The target is an RNA-binding protein from Gammaproteobacteria.

Target sequence: MEVIKTLRPGDSGTKKLTERYGDRLVCVRYRKDEAKKRRYTTIELIVDEGPVDQNKLYRLSPEERSLSVGVYIAKGDLATRKLVIEAGGVYDRLADLWRLPLGKVVKMGMVERLRQG

Starting antibody Fv, numbered sequentially along each chain: VH: EVQLQESGPSLVKPSQTLSLTCSVTGDSITDYNWSWIRKFPGNKLEYMGYIDDYGNTYYHPSLKSRISITRDTSKNQYYLQLNSVTTEDTATYYCARTAFSYWGQGTSVTVSS VL: DIVLTQSPATLSVTPGDSVSLSCRASQSVDEFLHWYQQKSHESPRLLIKYASESVSGIPSRFSGSGSGTDFTLSINSVETEDFGMYFCQQLLLRPLTFGGGTKLEIK

All structures and binding effects here are model predictions, and experiments might show otherwise.

## Step 1: VH position 54

VH Y54G removes a CDR-H2 ring that rests against target Arg65, Pro101 and Gly103. Predicted binding is essentially unchanged, and the starting design remains the running best. The glycine keeps no lasting contact, and VH Asn56 loses its hydrogen bond to the target Ser66 backbone. New interactions may compensate: VH Asp53 pairs with target Lys107, and VL Arg94 hydrogen-bonds to the target Gly88 backbone.

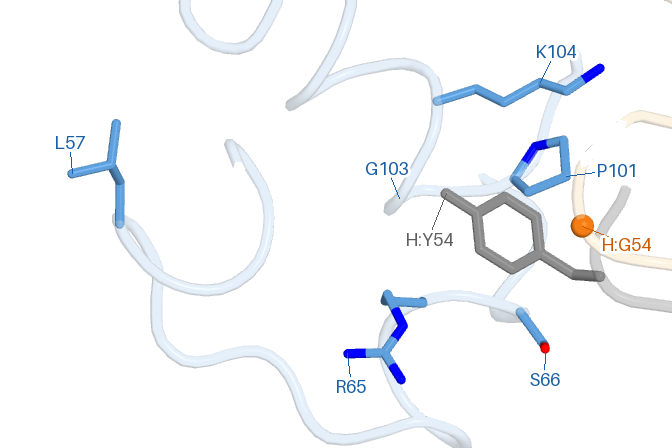
VH Y54G near target Arg65, Pro101 and Gly103, with the old side chain gray, the new residue orange and target residues blue. In every panel, a dashed line is a polar contact in that particular model; the text counts only contacts that most of the models share.

## Step 2: VL position 94

VL R94P replaces a CDR-L3 arginine lying against target Val90. The variant scores above the running best and takes its place. Proline preserves the contact, and VH Tyr50 now also meets target Val90. An uncharged ring probably suits this nonpolar spot better than a long, charged side chain.

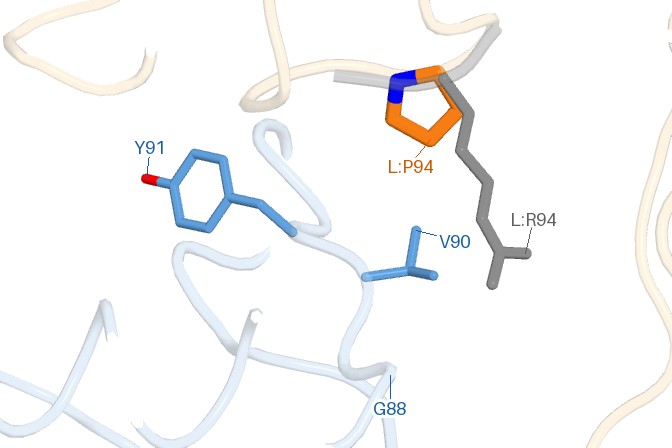
VL R94P beside target Gly88, Val90 and Tyr91.

## Step 3: VH 53 and VL 32

VH D53S + VL F32L replaces an aspartate salt-bridged to target Lys104 and a phenylalanine contacting target Leu78, Arg81 and Ile85. Predicted binding is stronger, and both changes carry forward. VH Ser53 only grazes target Pro101 and Lys104, VL Leu32 settles against target Ile85 and Trp98, and VL Asp30 loses its salt bridge to target Lys75. A better hydrophobic fit by leucine may outweigh the lost charge pairs, although neither change is tested alone.

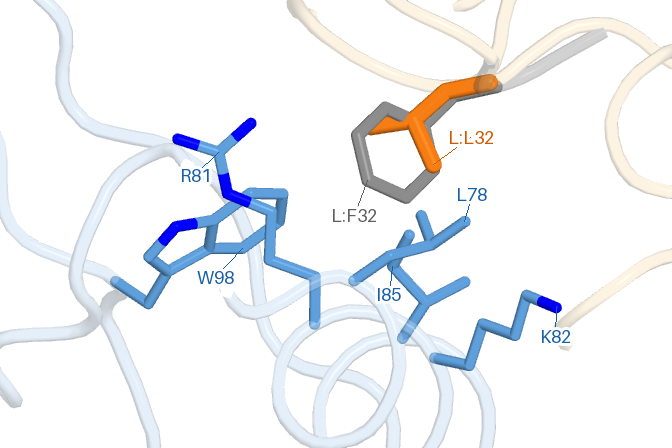
VL F32L among target Leu78, Arg81, Ile85 and Trp98.

## Step 4: Position 32 in both chains

VH Y32H + VL L32Y alters a tyrosine lightly touching target Glu86, Ala87 and Lys104, and the leucine against target Ile85 and Trp98. The pair scores far below the running best and is dropped. The variant cannot be placed reliably on the target. Tyrosine may be too bulky or polar for the leucine's site, but the histidine could also be responsible.

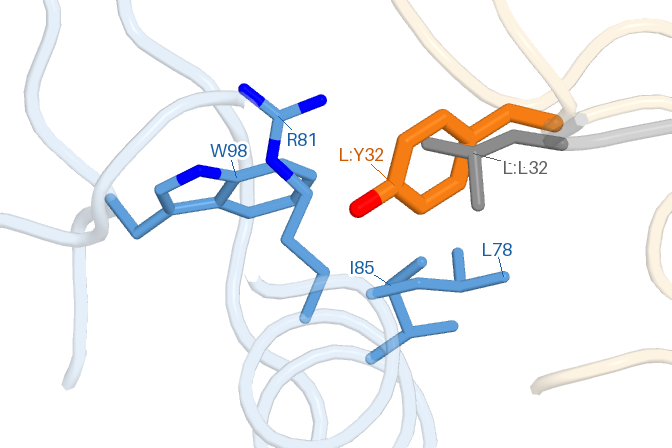
VL L32Y laid onto the earlier design's pose, near target Ile85 and Trp98.

## Step 5: VH position 33

VH N33Y replaces a CDR-H1 asparagine that sits against target Gly88 and hydrogen-bonds to its backbone. The predicted effect is strongly negative, so asparagine stays. The tyrosine contacts target Ala87 and Gly88 without that bond, and VL Leu32 loses contact with target Trp98. A large ring so near the target backbone plausibly displaces the neighboring interface.

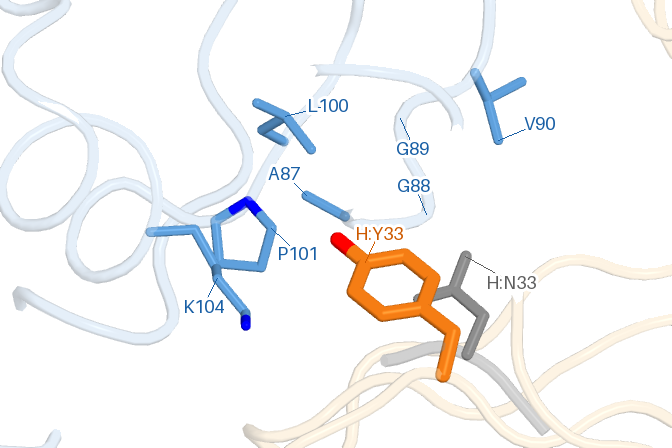
VH N33Y beside target Ala87, Gly88 and Gly89.

## Step 6: VH 31 and 50, VL 32 and 91

This step combines VH D31S + VH Y50R + VL L32I + VL L91T. Beforehand, VH Tyr50 contacts target Val90 and VL Leu32 contacts target Ile85 and Trp98, while VH Asp31 and VL Leu91 brush target Lys104 and Ile85, respectively. The combination greatly underperforms in silico and is discarded. No dependable binding geometry emerges. Added charge or polarity beside nonpolar target residues is one possible cause.

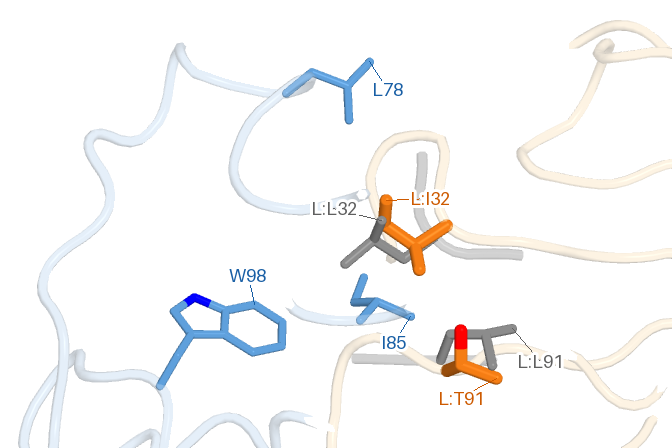
VL L32I + VL L91T with target Leu78, Ile85 and Trp98.

## Step 7: VH 99 and VL 30

VH A99S + VL D30T changes an alanine marginally touching target Glu86 and an aspartate that now forms a salt bridge with target Arg81. Predicted binding is much weaker, and neither change is kept. The variant's placement is uncertain. Threonine cannot supply the charge pair, which may matter, but its effect is inseparable from the serine's.

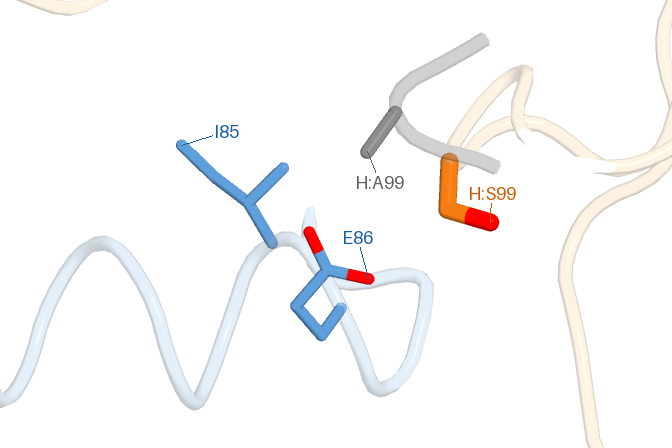
VH A99S next to target Ile85 and Glu86.

## Step 8: VH 50 and 54, VL 30 and 53

The changes are VH Y50I + VH Y54W + VL D30W + VL E53Y. VH Tyr50 lies against target Val90, and VH Tyr54 against target Arg65, Ser66 and Pro101. VL Asp30 and VL Glu53 pair with target Arg81 and Lys82, respectively. The variant scores far below the running best, which stands. Its contacts cannot be assigned reliably, although trading both acids for bulky aromatics probably suits this basic part of the target helix poorly.

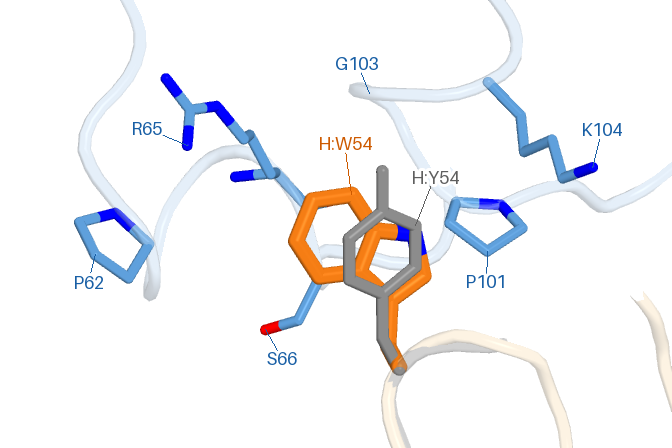
VH Y54W superimposed on the earlier design's pose, near target Arg65, Ser66 and Pro101.

## Step 9: VH position 32

VH Y32D replaces the tyrosine that skims target Glu86, Ala87 and Lys104. The predicted effect is negative, and the running best is unchanged. Aspartate retains only a faint contact with target Glu86. VH Asn33 exchanges its hydrogen bond to the target Gly88 backbone for bonds to the target Ala87 backbone and Lys104, while VH Tyr50 bonds to that Gly88 backbone instead. Repulsion from target Glu86, or this rearrangement, may explain the decline.

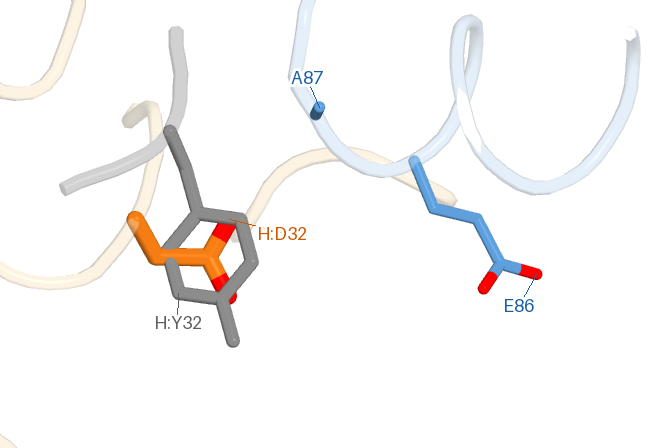
VH Y32D beside target Glu86 and Ala87.

## Step 10: VH 32 and 33, VL 27 and 94

This step makes VH Y32D + VH N33S + VL Q27D + VL P94Y. VH Tyr32 skims target Glu86, Ala87 and Lys104, and VH Asn33 bonds to the target Gly88 backbone. VL Gln27 hydrogen-bonds to target Arg93, and VL Pro94 contacts target Val90. The variant outperforms the running best in silico, and all four changes carry forward.

VL Asp27 now forms a salt bridge with target Arg93, and VL Tyr94 maintains contact with target Val90. VH Asp32 grazes target Glu86, as VH Ser33 does target Ala87 and Gly88. Because VH Y32D alone is unfavorable, the other changes apparently offset or remove its cost. The new charge pair is a plausible contributor, but no variant isolates it.

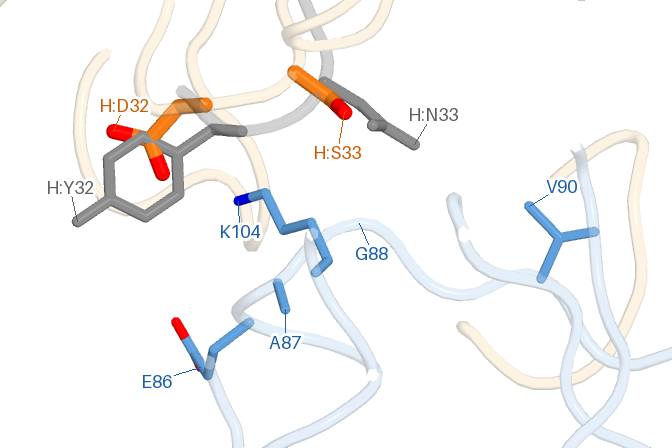
VH N33S + VH Y32D near target Glu86, Ala87 and Gly88.

## Step 11: VH 53, VL 32, 91 and 94

The changes are VH S53D + VL L32N + VL L91V + VL Y94V. VL Leu32 rests on target Ile85 and Trp98 and VL Tyr94 on target Val90, while VH Ser53 and VL Leu91 just reach target Lys104 and Ile85, respectively. Predicted binding is far weaker, and the set is dropped. The modelled complex is too uncertain to interpret, but polar or shorter VL side chains would likely cover the hydrophobic surface less well.

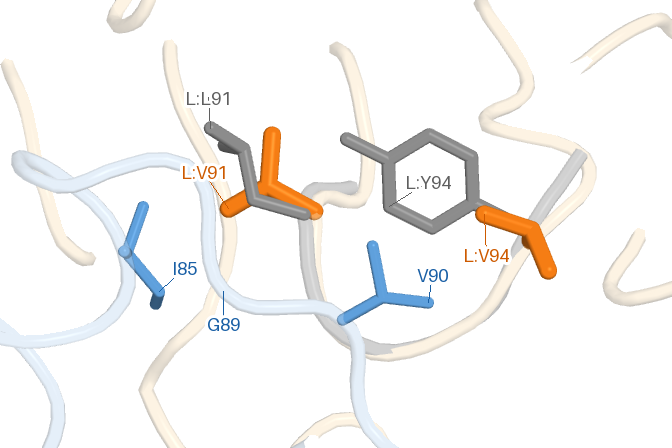
VL Y94V + VL L91V laid onto the earlier design's pose, with target Ile85, Gly89 and Val90.

## Step 12: VH 56 and VL 32

VH N56T + VL L32E replaces an asparagine hydrogen-bonded to the target Ser66 backbone and the leucine on target Ile85 and Trp98. The pair underperforms by a wide margin in silico and is not retained. No trustworthy bound arrangement is found. Burying a carboxylate against nonpolar residues is probably costly, and threonine may also fail to make the backbone bond.

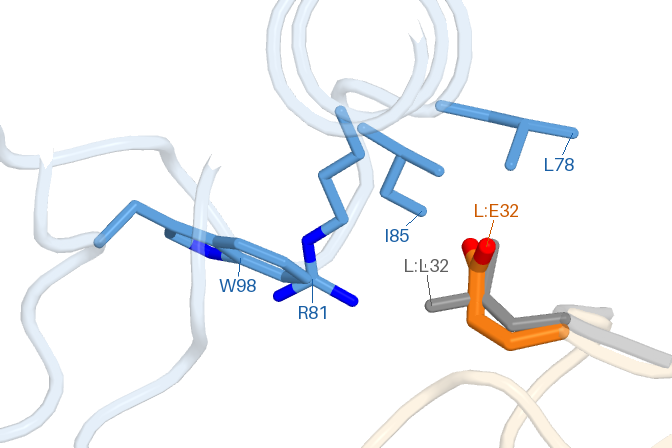
VL L32E overlaid on the earlier design's pose, near target Arg81, Ile85 and Trp98.

## Step 13: VH 53, 54 and 99, VL 32

This step combines VH S53D + VH Y54F + VH A99L + VL L32P. VH Ser53 brushes target Lys104, VH Tyr54 contacts target Arg65, Ser66 and Pro101, and VH Ala99 now sits against target Glu86. VL Leu32 contacts target Ile85 and Trp98. The variant scores far below the running best and is discarded. Its orientation on the target is unresolved. Proline may distort CDR-L1, or the larger leucine may crowd CDR-H3.

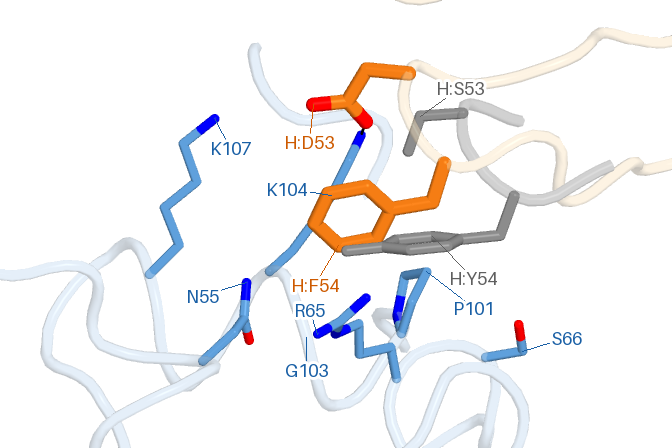
VH Y54F + VH S53D near target Arg65, Ser66, Pro101 and Lys104.

## Step 14: VH positions 32 and 99

VH D32N + VH A99L changes two neighbors of target Glu86, the aspartate touching it faintly and the alanine more closely. The predicted effect is large and negative, so neither is kept. VH Asn32 has no persistent contact. VH Leu99 reaches target Ile85 and Glu86, but that glutamate loses its contact with VH Thr98 and its hydrogen bond with VL Tyr50. This suggests that the extra bulk disrupts adjacent interactions, although the asparagine may contribute.

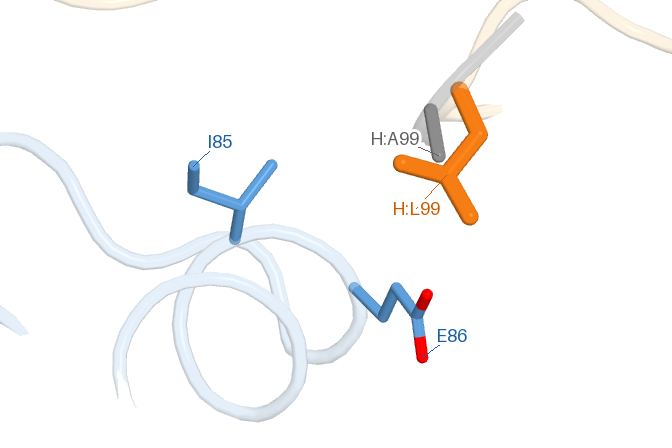
VH A99L beside target Ile85 and Glu86.

## Step 15: VH 52 and VL 30

VH D52R + VL D30Q replaces an aspartate at the edge of target Pro101 and another salt-bridged to target Arg81. Predicted binding is much weaker, leaving the running best in place. VH Arg52 lies against target Pro101 and hydrogen-bonds to the backbones of target Gly88 and Arg99. VL Gln30 hydrogen-bonds to target Arg81, and VH Asp31 gains salt bridges to target Lys104 and Lys107. These added contacts do not explain the decline, which may reflect the lost charge pair or the cost of accommodating arginine.

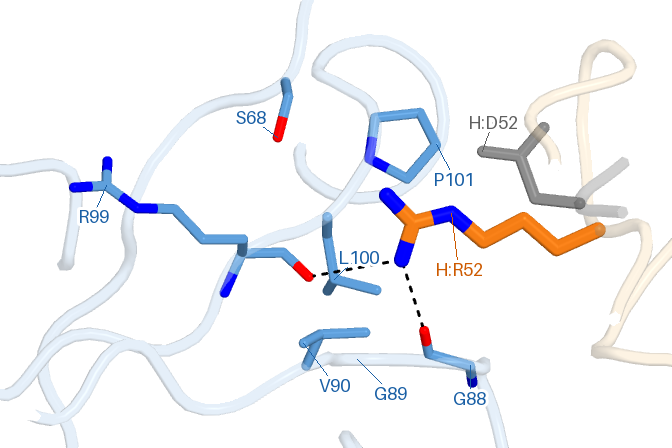
VH D52R among target Gly88, Arg99 and Pro101.

## Overall best design and target preferences

The overall best comes from step 10 and scores far above the starting design, with moderate confidence in its predicted interface. It carries VH Y32D + VH N33S + VH D53S + VL Q27D + VL F32L + VL R94Y.

Final sequence: VH: EVQLQESGPSLVKPSQTLSLTCSVTGDSITDDSWSWIRKFPGNKLEYMGYIDSYGNTYYHPSLKSRISITRDTSKNQYYLQLNSVTTEDTATYYCARTAFSYWGQGTSVTVSS VL: DIVLTQSPATLSVTPGDSVSLSCRASDSVDELLHWYQQKSHESPRLLIKYASESVSGIPSRFSGSGSGTDFTLSINSVETEDFGMYFCQQLLLYPLTFGGGTKLEIK

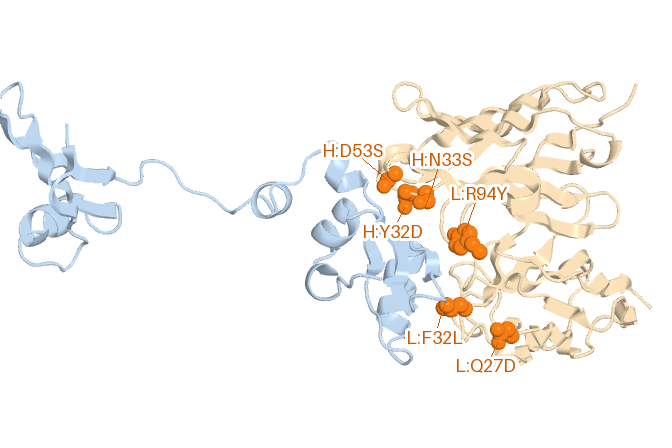
The whole final complex, with the target pale blue, the binder pale orange and side chains that differ from the start as orange spheres.

The predictions favor nonpolar contacts bordered by acidic residues. Leucine suits VL 32, against target Ile85 and Trp98, and an uncharged ring such as proline or tyrosine suits VL 94, which shares target Val90 with VH Tyr50. VL Leu92 and Leu93, never varied, extend this surface over target Tyr91. Acids at VL 27, 30 and 53 complement target Arg93, Arg81 and Lys82, respectively.

Near target Glu86 to Gly88, the predictions favor small side chains at VH 33 and 99, with VH Thr98 and VL Tyr50 engaging the glutamate. VH Tyr54 and Asn56 meet the region around target Ser66, although the ring is dispensable in the starting design.

The predictions argue against bulk at VH 33 or 99, arginine at VH 50 or 52, loss of the acid at VL 30, and the tested replacements of VL Leu32. Of these cautions, only that for VH 33 rests on an isolated change, and the others are inferred from combinations.